Nanobody variants against Lactococcus excisionase

Target, excisionase from Lactococcus: MDINNFPDKLFTKKQLLEKFFPAIHKSTLERYMRDINKNDDFKEIISRPTSQMTLINAKGFFLYLKYKESQLHK

Starting nanobody, numbered sequentially along the chain: QVQLVESGGGLVQAGGSLRLSCAASGFTVRDKIMAWFRRAPGKEREFVAAIASRSGFAFYTDSVKGRFTISRDHAKNTVSLQMNSLRPEDTAVYYCATFVRSRGGAYWGQGTRVTVSA

Backbone model:
Amino acid sequence: MDINNFPDKLFTKKQLLEKFFPAIHKSTLERYMRDINKNDDFKEIISRPTSQMTLINAKGFFLYLKYKESQLHK
Amino acid sequence: QVQLVESGGGLVQAGGSLRLSCAASGFTVRDKIMAWFRRAPGKEREFVAAIASRSGFAFYTDSVKGRFTISRDHAKNTVSLQMNSLRPEDTAVYYCATFVRSRGGAYWGQGTRVTVSA
Repeated sequence: MDINNFPDKLFTKKQLLEKFFPAIHKSTLERYMRDINKNDDFKEIISRPTSQMTLINAKGFFLYLKYKESQLHK
Repeated sequence: QVQLVESGGGLVQAGGSLRLSCAASGFTVRDKIMAWFRRAPGKEREFVAAIASRSGFAFYTDSVKGRFTISRDHAKNTVSLQMNSLRPEDTAVYYCATFVRSRGGAYWGQGTRVTVSA
């Protein structure tokens, strides 16, 4: 997939999976988000404008998945 | 105040090289994913490369992979794009930007023009 197919825009967890990552289950996304929140490079892709709203940057999440892929093949 | 200033553009023959630089002020590049985008005449702005500044992990669009190298210098607070084996289709205005705008919004520079002649 081309990174230019993923907008530099924020989406809810549901929107992110339905629109861009339909093969990723919600529980898998939540595990990734815990890891992202601990990663000083990537934690900025998650936004919490209120305590009850979580948004994720779609292009940022694609980049995170590519980073994870690079770490697994080491 | 936040500012990004690109430099290093110019006219170069196909097969040549250029090094673009981006000076950041008002924030540290260490804390950001930094990126280069470009806009060719008559086209929409497209992603070129990004670097996760702390780890140094870099990602490139397919058309530049193997020819372009993104890097950062934490001490100088800069991001650079080394562009080798340039082609006419690389002709564009190149922009430095914060890649992800989850907090505080994205910042963009004014751009630097790169023209690659056949």

All structures and outcomes here are computed predictions, not measurements.

1. Introducing Arg54Lys, Phe99His and Ser102Ile into the binder decreases its predicted affinity, so the starting design remains the reference. In CDR2, Lys54 keeps the backbone hydrogen bond to target Asp41. In CDR3, Phe99 lies against target Lys59, Gly60 and Leu63, whereas the more polar His99 only grazes Asp8 and Glu44. Ile102 lacks the serine's hydrogen bond to the target Glu44 backbone, and binder Lys32 loses its salt bridge to that residue. The CDR3 losses are a plausible cause, though no mutation is isolated.

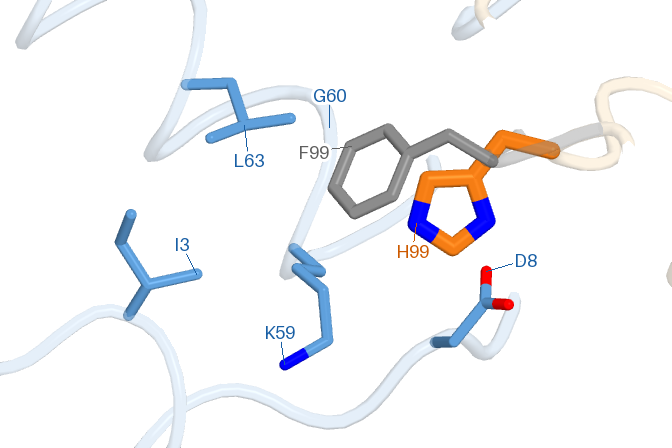
Phe99His with target Asp8, Lys59, Gly60 and Leu63, showing the old side chain in gray, the new one in orange and target residues in blue. Each close-up shows one of several predicted models, with close polar atoms joined by dashes; the text counts only contacts that most of the models share.

2. Phe57Val moves predicted binding downward and is dropped. The CDR2 phenylalanine spans Leu63, Lys66, Tyr67 and Ser70 on a target helix, while valine reaches only Tyr67. The binder repositions, and its framework Phe47 loses a backbone hydrogen bond to target Asn4. A short, branched side chain seems to lack the reach this helix calls for.

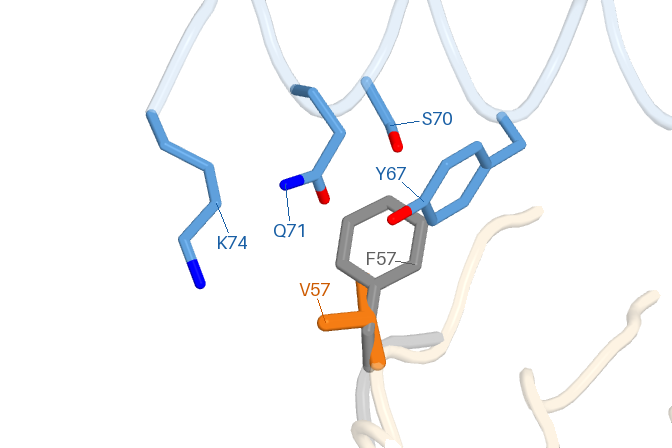
Phe57Val with target Tyr67, Ser70 and Gln71, the old binder laid onto the new pose.

3. In the Ser53Ile, Phe57Leu, Phe99Tyr variant, the modelled interaction is greatly weakened, and the reference stands. Ser53 in CDR2 brushes target Asp41, but Ile53 finds no lasting partner. Leu57 retains only Tyr67 of the target helix, while Tyr99 still packs, against target Ile45, Asn57, Gly60 and Leu63. The binding orientation changes, and binder Phe59 leaves target Ile3 and Phe62. Reduced coverage of the helix may contribute, but the mutations cannot be separated.

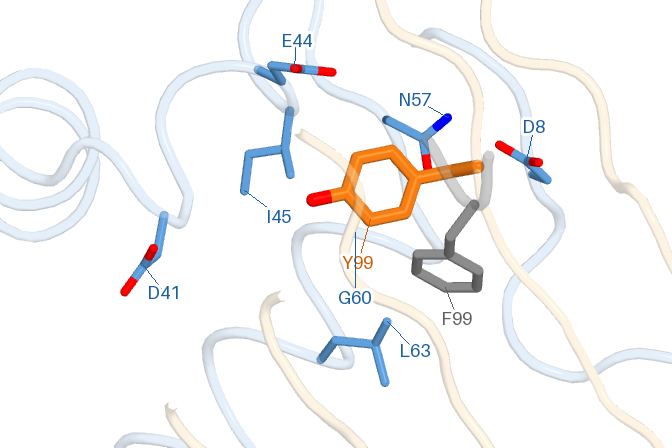
Phe99Tyr with target Ile45, Asn57, Gly60 and Leu63.

4. Introducing Ser53Gly increases predicted affinity, and this variant becomes the reference. Where serine only skims target Asp41, glycine makes a backbone hydrogen bond to it. Binder Ile33 adds a main-chain hydrogen bond with the same aspartate, and in the framework Phe47 meets target Leu63 while Thr61 bonds to target Asp2. Removing the side chain probably gives CDR2 the room or flexibility to settle against the Asp41 loop.

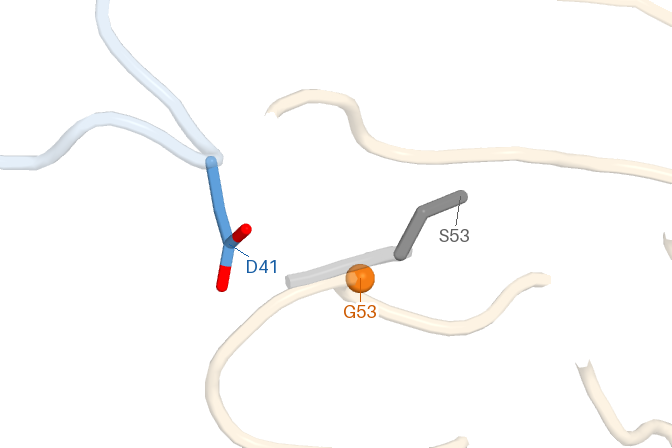
Ser53Gly with target Asp41.

5. With Phe57Glu, Gly104Lys and Ala106Lys, predicted binding falls steeply, and none is kept. In the reference, Phe57 rests on target Lys66, Tyr67 and Ser70, while in CDR3 Gly104 lies near the target's Asp8 loop and Ala106 makes a backbone hydrogen bond to Asp8. The variant cannot be placed reliably on the target, so its contacts are unknown. Trading an aromatic packing surface for a charge is one possible cause.

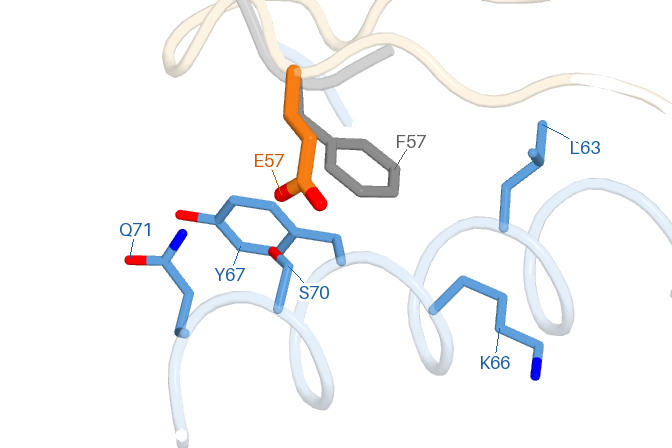
Phe57Glu with target Lys66, Tyr67 and Ser70, the variant laid onto the earlier design's pose.

6. In the Asp31Asn variant, the predicted interaction is essentially preserved, and the reference keeps Asp31. This CDR1 aspartate sits close to another negative charge, target Asp40, which the neutral asparagine touches only lightly. Removing the charge brings no clear benefit, suggesting that any repulsion here is weak.

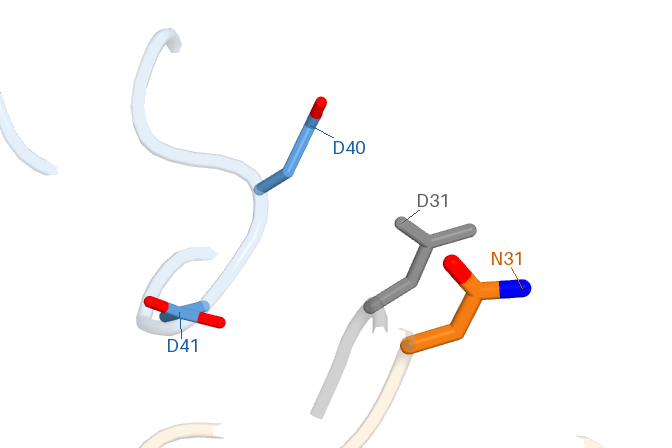
Asp31Asn with target Asp40 and Asp41.

7. Introducing Ile33Leu, Gly53Lys and Gly105Lys decreases computed affinity, and the set is discarded. In CDR1, Leu33 stays on target Phe42 but gives up isoleucine's packing and main-chain hydrogen bond with Asp41. Lys53 packs and hydrogen bonds with target Asp40 and Asp41, and Lys105 in CDR3 leans on target Asp8. Elsewhere, binder Lys32 and Phe47 stop packing against target Glu44 and Ile3, respectively. The added contacts apparently do not make up for those disturbed.

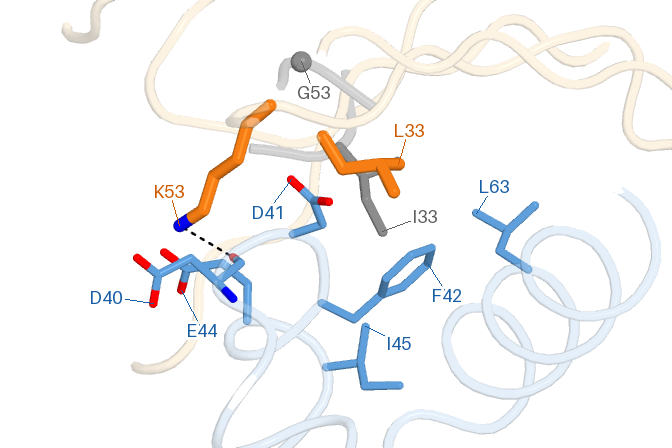
Ile33Leu and Gly53Lys with target Asp40, Asp41 and Phe42.

8. Arg30Lys, Asp31Tyr and Ala106Gln together leave predicted binding about level and are not carried forward. In CDR1, Lys30 is as marginal to target Asp41 as the arginine, and Tyr31 removes the charge near target Asp40 without finding a stable contact. Gln106 hydrogen bonds to target Asp8 in place of alanine's backbone bond. Binder Ser55 gains a hydrogen bond to target Asp41 as Ile33 loses its own, so gains and losses may cancel.

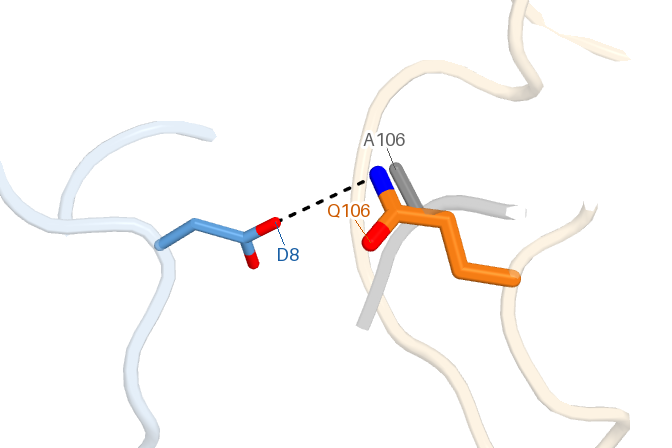
Ala106Gln with target Asp8, the old binder laid onto the new pose.

9. In the Ala52Asn variant, the predicted interaction is severely weakened, so alanine stays. The methyl group of this CDR2 residue sits directly against target Asp41. With asparagine, no dependable model of the complex emerges. The likely reading is that the space is too tight for a larger, polar side chain, although there are no new contacts to confirm it.

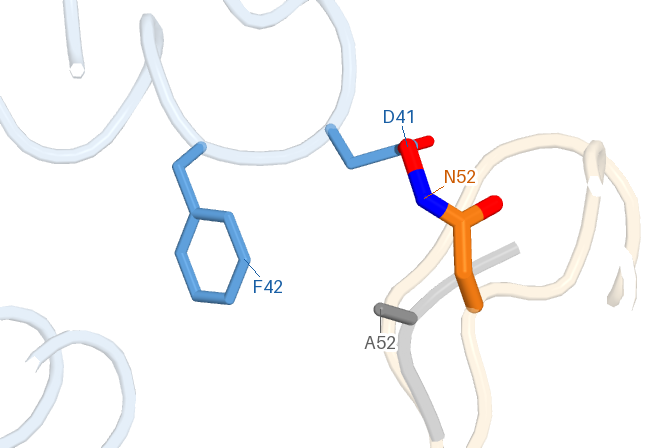
Ala52Asn with target Asp41 and Phe42.

10. Introducing Phe57Glu alone sharply decreases predicted affinity, and the reference is unchanged. Glutamate keeps contact with target Tyr67 and hydrogen bonds to Gln71, but loses the ring's packing on Lys66 and Ser70. The binder moves, and its Ile33 loses the main-chain bond to target Asp41. A carboxylate appears to be a poor substitute for nonpolar surface here. This mutation could by itself account for the drop in variant 5, though that does not show the lysines to be harmless.

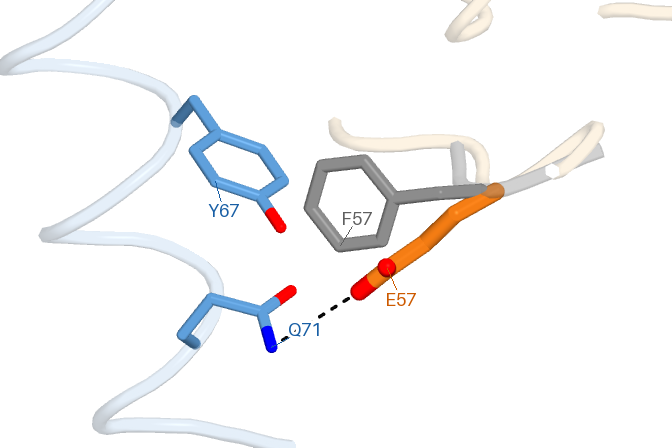
Phe57Glu with target Tyr67 and Gln71, the old binder laid onto the new pose.

11. With Arg30Asp, Ile33Gly and Gly105Phe, predicted binding moves upward, and all three join Gly53 in the new reference. Gly105 hardly reaches the target, whereas Phe105 packs against target Asp8 and makes a backbone hydrogen bond to it. CDR1 largely lets go: Asp30 and Gly33 have no persistent contacts, so isoleucine's hold on target Asp41 and Phe42 disappears, as does the salt bridge from binder Lys32 to target Glu44. Meanwhile binder Phe59 gains target Phe42 and Tyr67, and Ser55 gains a hydrogen bond to target Asp41. Closer engagement of CDR2 and CDR3 may outweigh the CDR1 losses, but no single mutation can be credited.

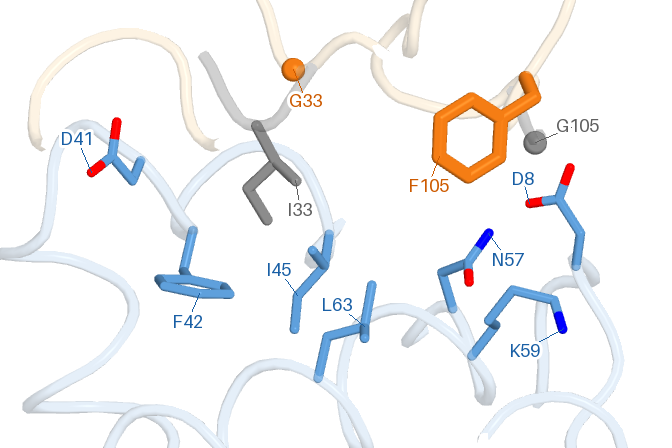
Ile33Gly and Gly105Phe with target Asp8, Asp41, Phe42 and Asn57.

12. In the Arg101Lys variant, the modelled interaction is about as strong as before, and Arg101 is retained. Both CDR3 side chains lie against target Glu44, but only arginine hydrogen bonds to the backbone of target Lys43 and Ile46. Those bonds seem dispensable, at least while a long, positive side chain remains beside the glutamate.

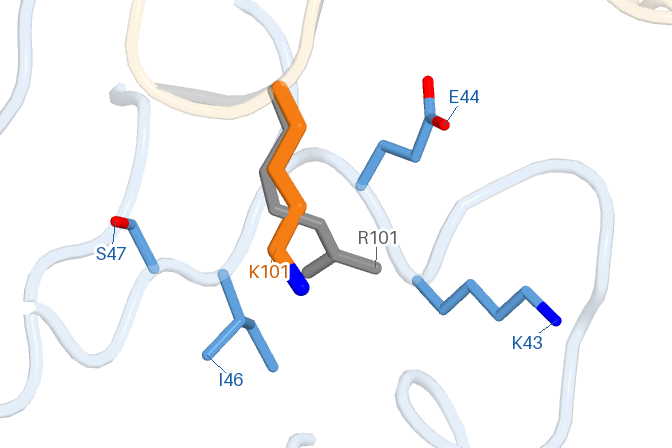
Arg101Lys with target Lys43, Glu44 and Ile46.

13. Introducing Phe57Thr, Phe59Glu and Phe99Asn greatly decreases expected affinity, and the reference holds. In the reference, the CDR2 rings cover much of a target helix: Phe57 on Tyr67 and Ser70, and Phe59 on Leu63, Lys66 and Tyr67 as well as loop residue Phe42. Phe99 covers target Glu44, Ile45 and Asn57. The variant has no trustworthy bound arrangement. Replacing these rings with smaller polar groups presumably strips out much of the hydrophobic interface, though each one's share is unknown.

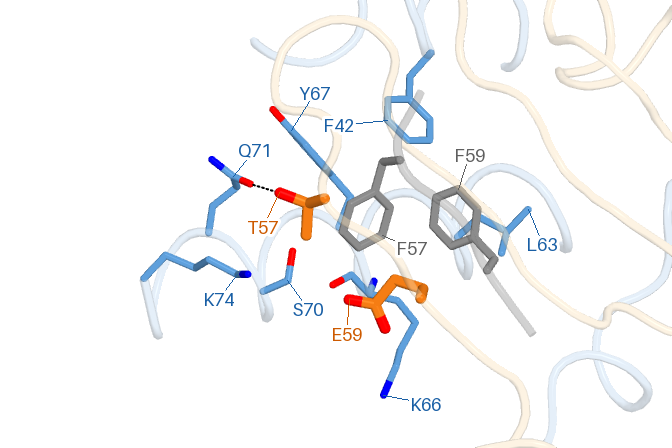
Phe59Glu and Phe57Thr with target Phe42, Leu63, Lys66, Tyr67 and Ser70.

14. Gly53Ala, Val100Tyr and Ser102Ala send predicted binding downward and are set aside. Ala53 preserves the backbone bond to target Asp41, and in CDR3 Tyr100, like valine, only grazes target Glu44. Ala102 engages more than the serine, with a main-chain bond to target Glu44 and packing on Ser47. Binder Arg101 loses its bonds to the target backbone, but variant 12 loses them without penalty, so the contacts do not explain this decline well.

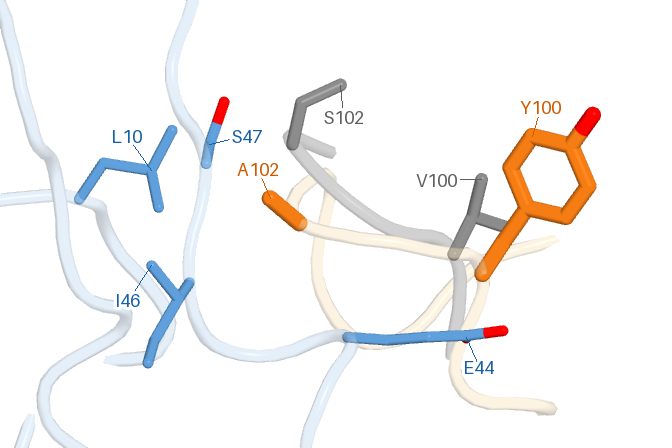
Ser102Ala and Val100Tyr with target Leu10, Glu44, Ile46 and Ser47.

15. In the Ser55Lys, Ser102His, Gly104Tyr variant, the computed interaction is much weaker, and nothing is carried forward. Ser55 in CDR2 holds target Asp41 through backbone and side-chain hydrogen bonds. Lys55 loses these and brings its positive charge near target Lys74. His102 remains peripheral, and Tyr104 adds packing on target Asp8. The binder sits differently, with its Arg54 no longer bonded to target Asp41 and its Phe59 off target Phe42 and Tyr67. Disruption around Asp41 is a reasonable explanation, though Ser55Lys is not tested alone.

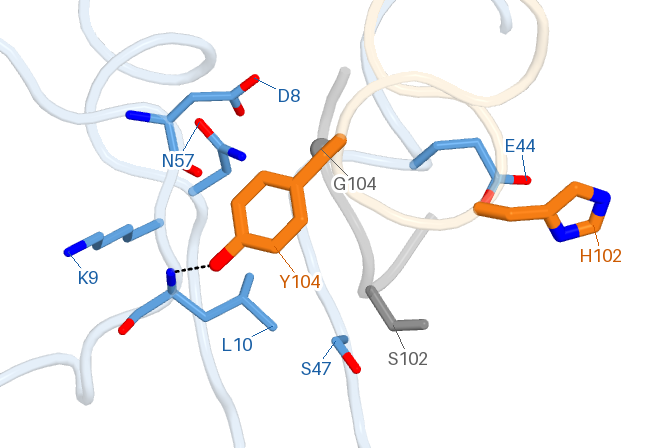
Gly104Tyr and Ser102His with target Asp8, Leu10, Glu44 and Ser47.

16. Introducing Phe99Thr decreases predicted affinity, so phenylalanine stays. Threonine offers a hydrogen bond to target Glu44 in exchange for the ring's packing across Glu44, Ile45 and Asn57. Its CDR3 neighbours also loosen: Arg101 loses its bonds to the target backbone, and Phe105 no longer packs against target Asp8. The large ring probably both covers this patch and helps position the rest of the loop.

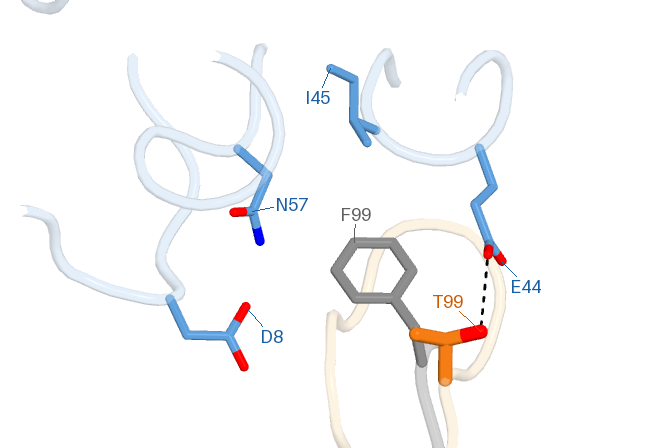
Phe99Thr with target Asp8, Glu44, Ile45 and Asn57.

17. With Val100Ile, Ser102Gln and Gly104Asp, predicted binding drops sharply, and the reference remains. Two marginal residues become more involved: Ile100 packs against target Ile45 and Leu63, and Gln102 contacts target Glu44 and Ser47 and bonds to the backbone of Glu44 and Ile46. However, the binder shifts, and its Phe99 leaves target Glu44, Ile45 and Asn57 for Leu63. Asp104 loses glycine's light contact with target Asp8 and Asn57. Displacement of Phe99, or repulsion between Asp104 and target Asp8, may outweigh the local gains.

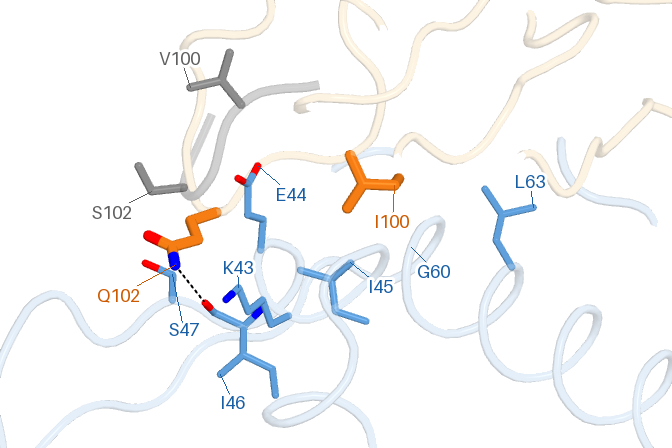
Ser102Gln and Val100Ile with target Glu44, Ile45, Ile46, Ser47 and Leu63.

18. In the Arg54Tyr variant, the predicted interaction is roughly preserved, and the reference keeps arginine. Tyrosine maintains the backbone hydrogen bond to target Asp41 and adds packing on Asp40, while binder Gly53 loses its bond to Asp41. Position 54 appears to work mainly through its backbone, with little need for a positive charge despite the acidic target loop.

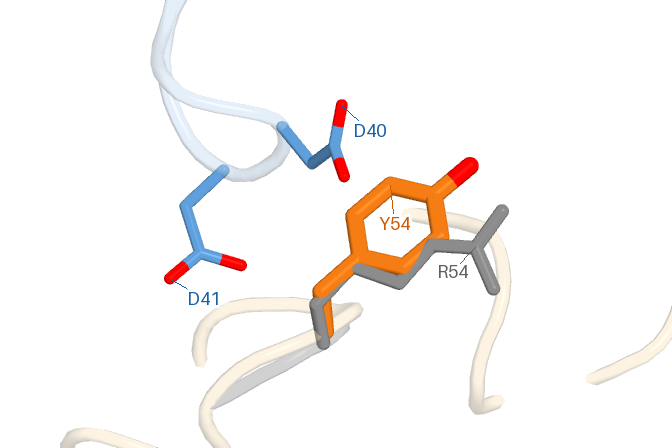
Arg54Tyr with target Asp40 and Asp41.

19. Introducing Phe57Met leaves predicted affinity about unchanged, and the mutation is not adopted. Methionine stays against target Tyr67 but not Ser70, and binder Gly53 loses its bond to target Asp41. Valine and glutamate also contact Tyr67 yet fare worse, albeit in earlier references. A long, flexible, nonpolar side chain may stand in for the ring better than a short or charged one.

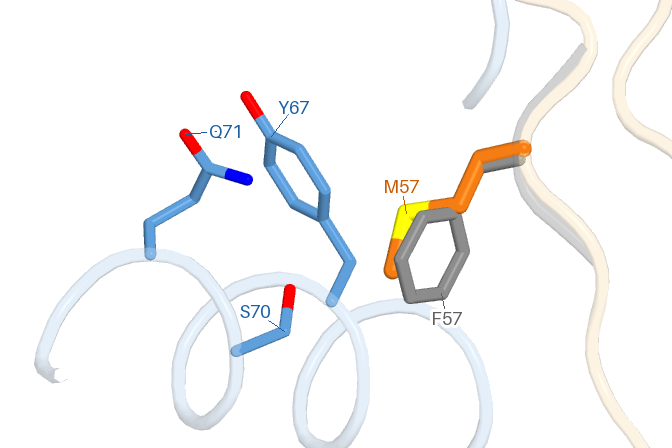
Phe57Met with target Tyr67, Ser70 and Gln71.

The best design overall is variant 11, which carries Arg30Asp, Ile33Gly, Ser53Gly and Gly105Phe. Its predicted binding is far better than that of the start, and its interface is modelled with confidence.

Final sequence: QVQLVESGGGLVQAGGSLRLSCAASGFTVDDKGMAWFRRAPGKEREFVAAIAGRSGFAFYTDSVKGRFTISRDHAKNTVSLQMNSLRPEDTAVYYCATFVRSRGFAYWGQGTRVTVSA

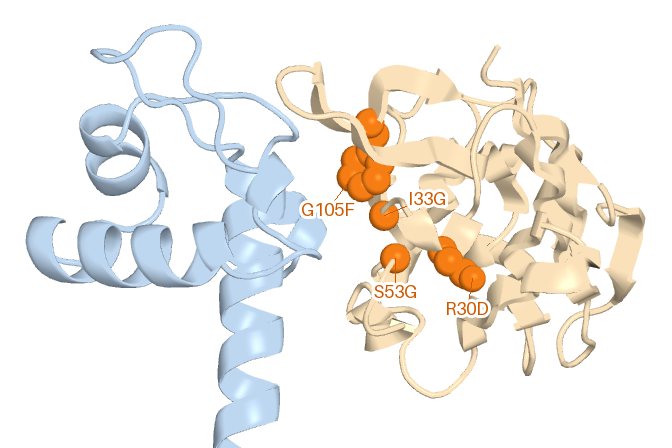
The whole final complex, with the target pale blue, the binder pale orange and side chains that differ from the start as orange spheres.

The predictions favor a binder whose CDR2 fits closely around target Asp41. That means small residues: alanine at 52, glycine at 53 and, on less direct evidence, a hydrogen-bonding serine at 55. Position 54 contributes through its backbone and accepts arginine or tyrosine.

They also favor large nonpolar side chains on the neighbouring surfaces. Binder Phe57 and Phe59 cover the target helix from Leu63 to Ser70, with methionine an acceptable alternative at 57, and Phe99 covers target Glu44, Ile45 and Asn57. Binder Phe105 against target Asp8 is favored as part of a combination with Asp30 and Gly33, and either arginine or lysine at 101 suits target Glu44. Framework Phe47, Thr61 and Asp62 contact the target's N-terminal residues, but their preferences are untested.

The clearest changes to avoid, by these predictions, are asparagine at 52, a short or acidic side chain at 57 and a small polar one at 99. Replacements of Gly104 appear only in much weaker combinations, which argues for caution there. Added hydrogen bonds or packing tend not to help when they come at the expense of the aromatic contacts or the close fit around target Asp41.